# Substitutions in a nanobody directed at Branchiostoma acylphosphatase

The target was acylphosphatase from Branchiostoma.

Target sequence: MRYKYVGGLSTLLLCLLMGLTASKDQPPEEQQCVAMPNLVSVEYEIHGNVQGVFFRAYTEEQASRLGLVGWVRNTRRGTVDGVVQGRREQVKQMKQWLEFTGSPMSRIERATFRNEKDISKLDFDRFKITY

Starting nanobody, numbered sequentially along the chain: QVQLVESGGGSAQPGGSLRLSCAVSGSLFSNNYMGWFRQAPGKQRELVARIRVRGDITNYADSVKGRFTISRDNGWNTVYLQSNSLKPEDSAVYYCNVNKLLPSDDTKYNYWGQGTQVTVSS

Folding the sequences together gives this model.
Amino acid sequence: MRYKYVGGLSTLLLCLLMGLTASKDQPPEEQQCVAMPNLVSVEYEIHGNVQGVFFRAYTEEQASRLGLVGWVRNTRRGTVDGVVQGRREQVKQMKQWLEFTGSPMSRIERATFRNEKDISKLDFDRFKITY
Amino acid sequence: QVQLVESGGGSAQPGGSLRLSCAVSGSLFSNNYMGWFRQAPGKQRELVARIRVRGDITNYADSVKGRFTISRDNGWNTVYLQSNSLKPEDSAVYYCNVNKLLPSDDTKYNYWGQGTQVTVSS
Repeated sequence: MRYKYVGGLSTLLLCLLMGLTASKDQPPEEQQCVAMPNLVSVEYEIHGNVQGVFFRAYTEEQASRLGLVGWVRNTRRGTVDGVVQGRREQVKQMKQWLEFTGSPMSRIERATFRNEKDISKLDFDRFKITY
Repeated sequence: QVQLVESGGGSAQPGGSLRLSCAVSGSLFSNNYMGWFRQAPGKQRELVARIRVRGDITNYADSVKGRFTISRDNGWNTVYLQSNSLKPEDSAVYYCNVNKLLPSDDTKYNYWGQGTQVTVSS
């Protein structure tokens, strides 16, 4: 197998394989690599033992670590809610963290995710705790 | 309502094995996951292994791949975690989990057991 023949096929195949994600965003019809970021916005509300356990501080840290923006607050209902925005894969990781992990002393019993949508630009410059 | 009861925890030597069991009562739907999470003191709770009721699709944490195996009985009344080649860093409280998504809602529900301690001596 010679480089001249394999190199051309490998480049074409890599673009096709990278474009085979059929379920998460608008599928590219062509073999071209997409230059634009795939940004997502989602609203969340987390129920359980989630107040008084540093949940907001850990949420801010986790979101910042993932390069996400938005906000988090305690509610009068005893829940934690907010908005998170960023690249699709990182938002997916954040949703998993919010659903299953949280702060060490928390117990997450219910997670609601609403208004999940693709966005063209971020609406926030950082992730912060609001009150 | 789903109720979960863990058993099979205890002490082990490094390299040893334990089999954790989770008795499940209540209804399961095909799109639910069942699984095991663990939490060491002062640490965040982490996924160990999970299995999707529909299709028996499994996922493992990188730290346990090749050592731990999740399985279930035919009726989904019991979910097991076979934990082989145990290491001191596997010491934690292990929680059984059922994750349920309502068909018409974006809300995901977690049901947790009370936990069972696994201690691997150093």

All structures and effects on binding described here were predicted by computation, and none was measured.

## The CDR3 loop

In trial 1, N99L+T107Y was predicted to impair binding relative to the starting design, which served as the reference. Both substitutions lay in the binder's CDR3, where they exchanged small polar side chains for an aliphatic and an aromatic one. Neither the starting design nor the variant could be placed reliably on the target, so no contact could account for the result. The pair was discarded.

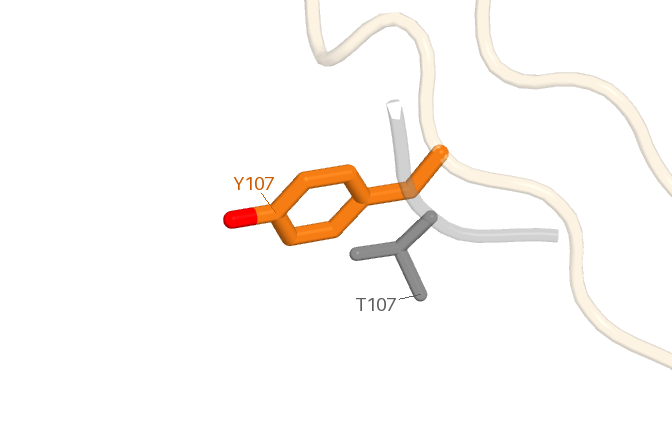
T107Y, with the old binder laid onto the new pose, the old side chain gray and the new one orange; target residues, blue in close-ups, are too distant to appear here. In every panel, a dashed line is a polar contact in that particular model; only those that persist from model to model count as bonds in the text.

Trial 2 tested N97Y+T107P, and the predicted effect was negative. The pair put a bulky ring at the base of CDR3 and, further along, a proline, which restricts the backbone and removes its amide hydrogen. Either might have altered the shape of the loop, but the binding mode remained uncertain. The reference was kept.

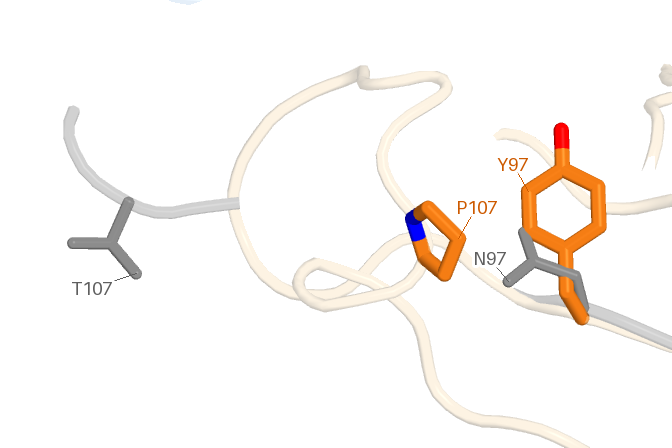
N97Y+T107P, with the old binder superimposed on the new pose and no target residue near enough to draw.

K108N+Y109K, in trial 3, was predicted to impair binding. It moved a positive charge one place along CDR3, left a neutral amide at position 108 and removed an aromatic ring. The variant had no dependable orientation from which to read contacts, and it was not carried forward.

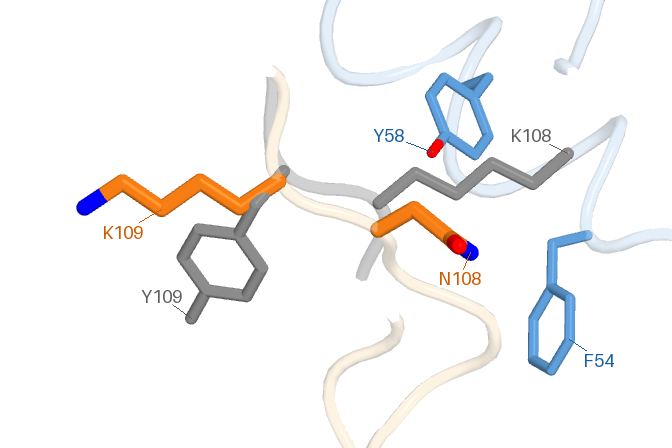
K108N+Y109K with target F54 and Y58, the old binder laid onto the new pose.

For D106Y+N110D, in trial 4, the predicted effect was negative. Here a negative charge moved from binder position 106 to 110, and a large aromatic side chain took its former place. The complex was again too uncertain to interpret, and the starting design remained the reference.

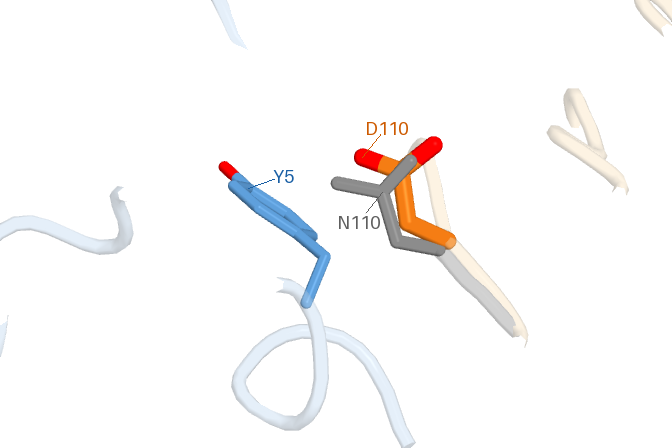
N110D with target Y5, the old binder laid onto the new pose.

Trial 5 introduced K108W+Y109W, which was predicted to impair binding. Adjacent tryptophans offer a broad nonpolar surface, but that is useful only where the partner has a complementary patch. They gave CDR3 no well-defined site on the target, and both were dropped.

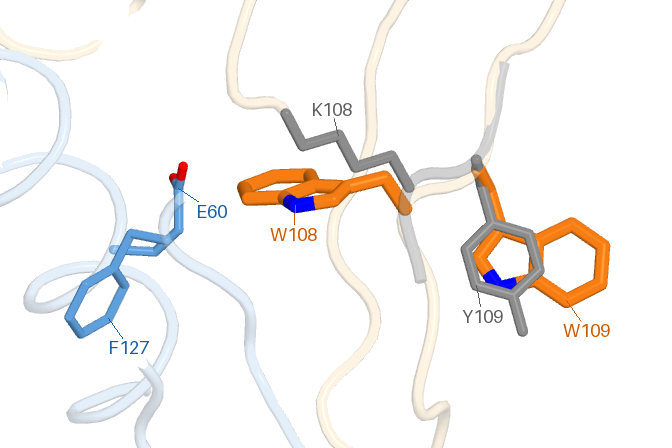
K108W+Y109W with target E60 and F127, the old binder laid onto the new pose.

Trial 6 introduced D106G+K108S, which was predicted to improve binding greatly. Where the starting design had no settled position, this variant laid CDR3 along a strand of the target. Binder G106 formed a main-chain hydrogen bond with the backbone of target F113, and binder S108 did the same with target A111. The serine also hydrogen-bonded to E99, on a helix of the target.

This register, ascending in one chain and descending in the other, resembled antiparallel β-pairing. Such pairing requires two backbones to come close, and the flexible glycine and short serine plausibly allowed an approach that aspartate and lysine had hindered. Because the substitutions arrived together, neither could be credited alone. The variant became the reference.

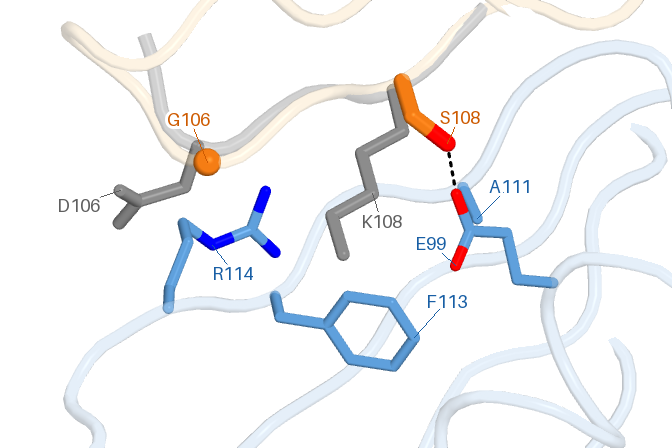
D106G+K108S with target E99, A111, F113 and R114.

## CDR3 against the target's strand and helix

In trial 7, the predicted effect of N97D+S108G was strongly negative. In the reference, binder N97 only grazed target F100, whereas binder S108 bonded to both E99 and A111 of the target. The variant no longer had a reliable binding mode. Glycine can still make backbone hydrogen bonds but has no hydroxyl to offer a glutamate, which suggested that small size alone was insufficient at position 108. A new carboxylate near the target's phenylalanine could also have been costly. Neither substitution was retained.

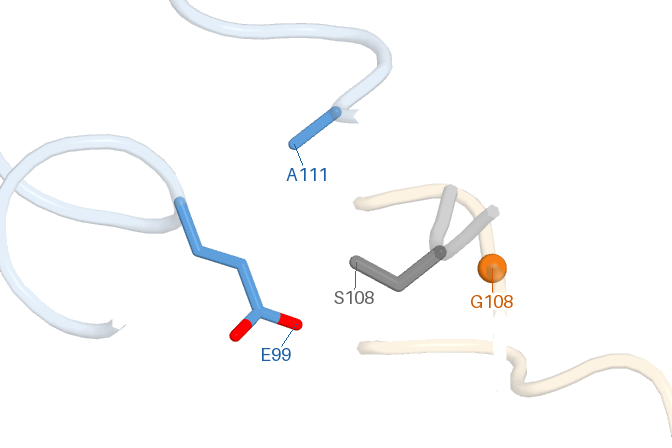
S108G with target E99 and A111, the variant laid onto the earlier design's pose.

G106I+S108M, in trial 8, was predicted to impair binding severely. It replaced the binder residues paired with target F113 and A111, and the placement of the nanobody became uncertain. The β-branched isoleucine has far less backbone freedom than glycine, while the methionine side chain is longer than serine's and cannot donate a hydrogen bond to target E99. Hydrophobic bulk therefore seemed ill suited to this close, polar contact, although the two effects were not separated. The reference stood.

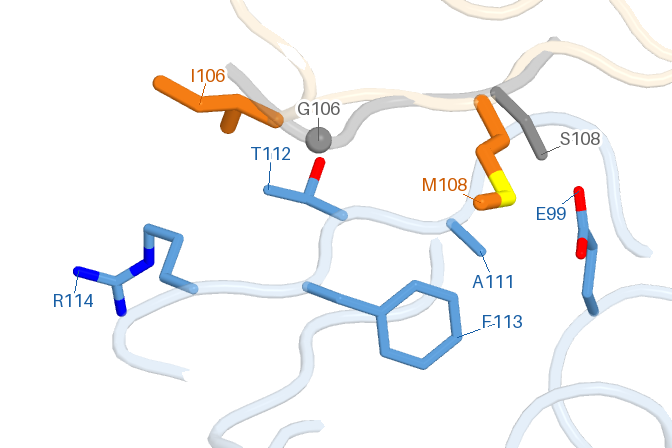
G106I+S108M with target E99, A111, T112, F113 and R114.

Trial 9 combined N99Q+N110S, with a large negative predicted effect. Binder N99 had hydrogen-bonded to target E99 and rested against target F100. Binder N110 had bridged the target's helix and strand: it bonded to the backbones of E99 and I108, lay against F100 and E109, and paired its own main chain with that of E109.

No trustworthy complex was obtained after the change. Both new residues were still polar, so geometry was the likelier problem. Glutamine carries its amide one methylene further out, and serine lacks both the reach of asparagine and its amide group. Both asparagines were kept.

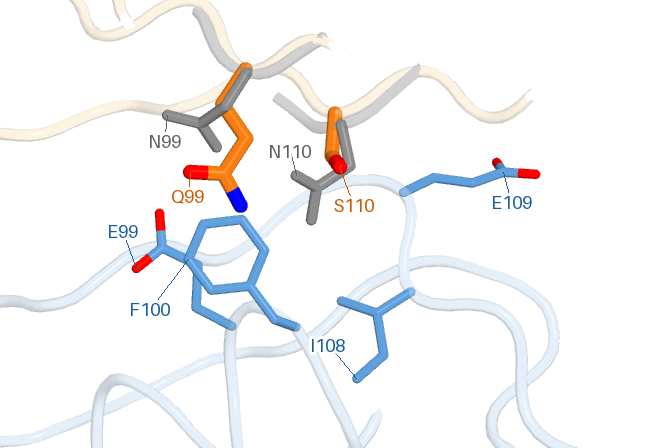
N99Q+N110S with target E99, F100, I108 and E109, the variant laid onto the earlier design's pose.

## CDR1, CDR2 and the residues around the paired backbone

In trial 10, M34L+R54G was predicted to improve binding. Binder position 34, in CDR1, and position 54, in CDR2, had no persistent contact with the target before or after substitution. The interface changed elsewhere, as binder Y109 gained a hydrogen bond to target R110. Leucine may have adjusted the nanobody's internal packing, or the loss of arginine may have acted through charge or loop flexibility, but the contacts did not establish a mechanism. Both substitutions passed into the new reference.

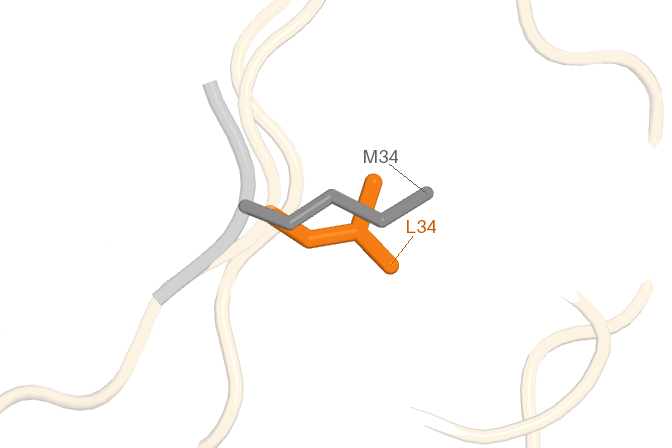
M34L, with no target residue close enough to be drawn.

N99T+T107S, in trial 11, was predicted to impair binding. At binder position 99, threonine still lay against target F100 but lost the hydrogen bond that asparagine had made to target E99. At position 107 the converse occurred: serine kept the hydrogen bond to target T112 but lost the packing against target R110.

These losses were consistent with threonine's shorter reach at the first site and a missing methyl group at the second. Binder S108 gained packing against target E99, which evidently did not compensate. The reference was unchanged.

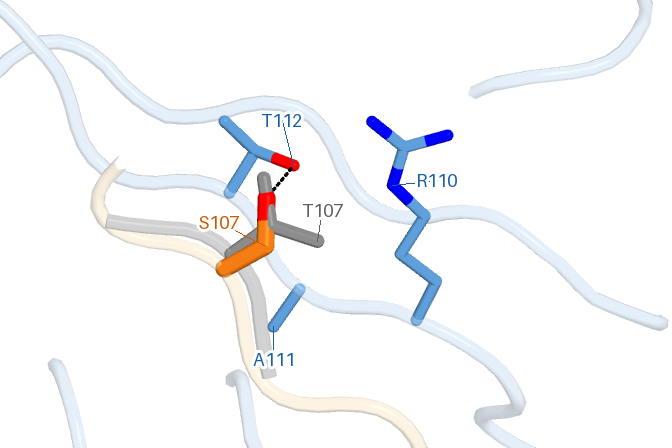
T107S with target R110, A111 and T112.

Trial 12 tested S30G+D105T, and the predicted effect was essentially neutral. Binder position 30, in CDR1, did not engage the target consistently as either serine or glycine. Position 105, in CDR3, merely brushed target T112 and F113, whether it was charged or not. The hydrogen bond from binder Y109 to target R110 disappeared without an evident penalty, which cast doubt on it as the explanation for trial 10. The variant was not adopted.

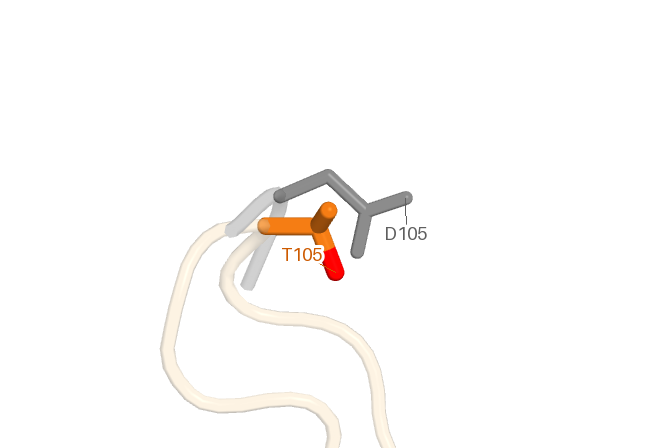
D105T, with no target residue within drawing distance.

For L101Y+D105T, in trial 13, the predicted effect was positive. Neither leucine nor tyrosine at CDR3 position 101 made lasting contact with the target, and binder T105, like the aspartate before it, only skimmed target T112 and F113. Elsewhere, binder S108 gained packing against target E99, while binder Y109 lost its hydrogen bond to target R110.

The contacts explained little, since the same gain at S108 had accompanied a negative result in trial 11. Comparison with trial 12 hinted that the tyrosine mattered, perhaps by shaping the loop, but D105T had a different partner there and neither substitution was tested alone. Both were carried into the reference.

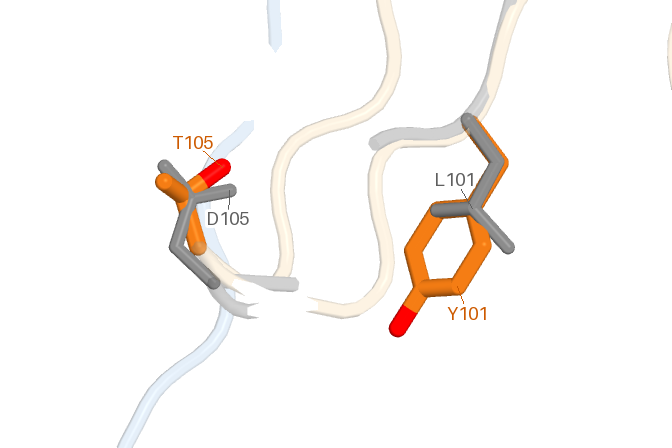
L101Y+D105T, with no target residue near enough to be shown.

## The centre of the paired segment

T107S+S108Q, in trial 14, was predicted to impair binding greatly. In the reference, binder T107 leaned on target R110 and bonded to target T112. Binder S108 both bonded to and packed against target E99, while pairing with the backbone of target A111. The variant could not be positioned with confidence.

T107S had been compatible with a defined complex in trial 11, so suspicion fell more on the glutamine, although the backgrounds differed. Glutamine can donate a hydrogen bond, but it may have been too long for the space that serine occupied. The pair was rejected.

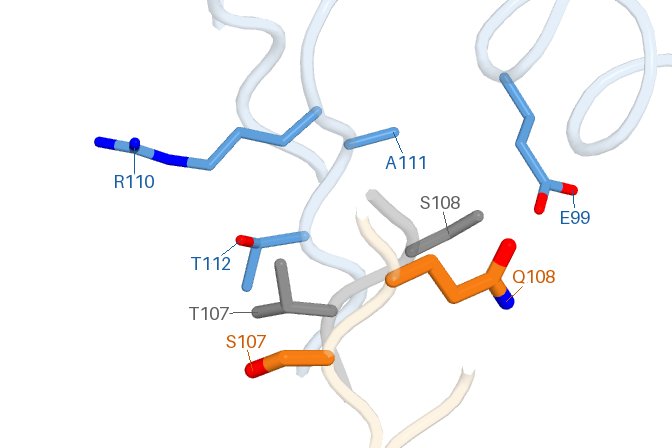
T107S+S108Q with target E99, R110, A111 and T112, the variant laid onto the earlier design's pose.

In trial 15, T105D+T107Y had a strongly negative predicted effect. Binder T105 had made only glancing contact with the target strand, whereas binder T107 had engaged its R110 and T112. With both replaced, no reliable binding mode remained. Aspartate at position 105 had been accommodated in earlier references, making the tyrosine the more probable cause. Its ring may have crowded the strand, and its distant hydroxyl was unlikely to stand in for that of threonine. The reference was retained.

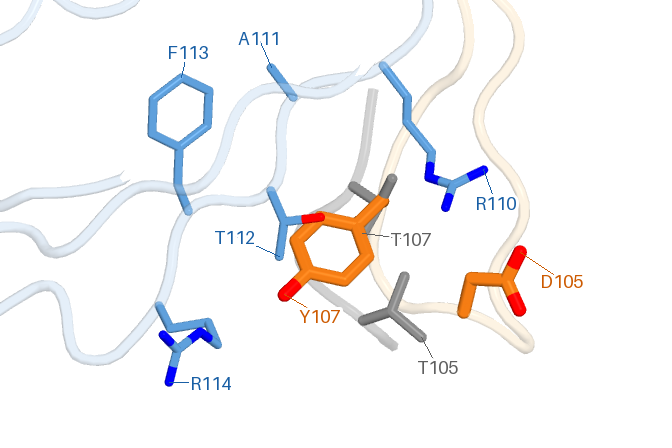
T105D+T107Y with target R110, A111, T112, F113 and R114, the variant laid onto the earlier design's pose.

## The interface as a whole

The best design was that of trial 13, which carried M34L+R54G+L101Y+D105T+D106G+K108S. It had a confidently modelled interface and was predicted to bind far better than the starting nanobody.

Final sequence: QVQLVESGGGSAQPGGSLRLSCAVSGSLFSNNYLGWFRQAPGKQRELVARIRVGGDITNYADSVKGRFTISRDNGWNTVYLQSNSLKPEDSAVYYCNVNKYLPSTGTSYNYWGQGTQVTVSS

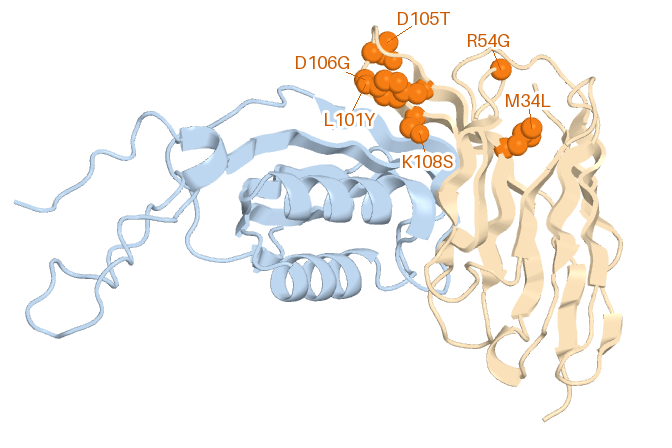
The whole final complex, with the target pale blue, the binder pale orange and the side chains that differ from the start as orange spheres.

Unchanged framework residues supplied part of the modelled interface. Binder F37 lay against target F100, and binder Q39 bonded to the backbone of target P104. Binder Q44 bonded to target W97 and rested on target T101 and P104. The backbone of binder R45 bonded to target T101, although its positive charge sat close to that of target R107. Binder W112 packed against that target arginine and bonded to the backbone of target I108. None of these positions was varied, so their preferences remained unknown.

Above all, the predictions favored a CDR3 able to pair its backbone with target E109, A111 and F113 while presenting short polar side chains to the helix at target E99 and F100. On the binder, this meant glycine at 106, apparently for close approach, threonine at 107 for both hydrogen bonding and packing, and serine at 108 for a hydroxyl on a short side chain. Asparagines at 99 and 110 held the loop against the helix, and tyrosine at 109 lay against target R110. The peripheral pairs M34L+R54G and L101Y+D105T were also favored, for reasons the contacts left unclear.

Every trial changed two residues, so the preference at any single position was an inference. Within that limit, the predictions argued against bulky side chains at binder positions 106 to 108, against removing the hydroxyl at 108 or the methyl at 107, and against even conservative replacements of the asparagines at 99 and 110.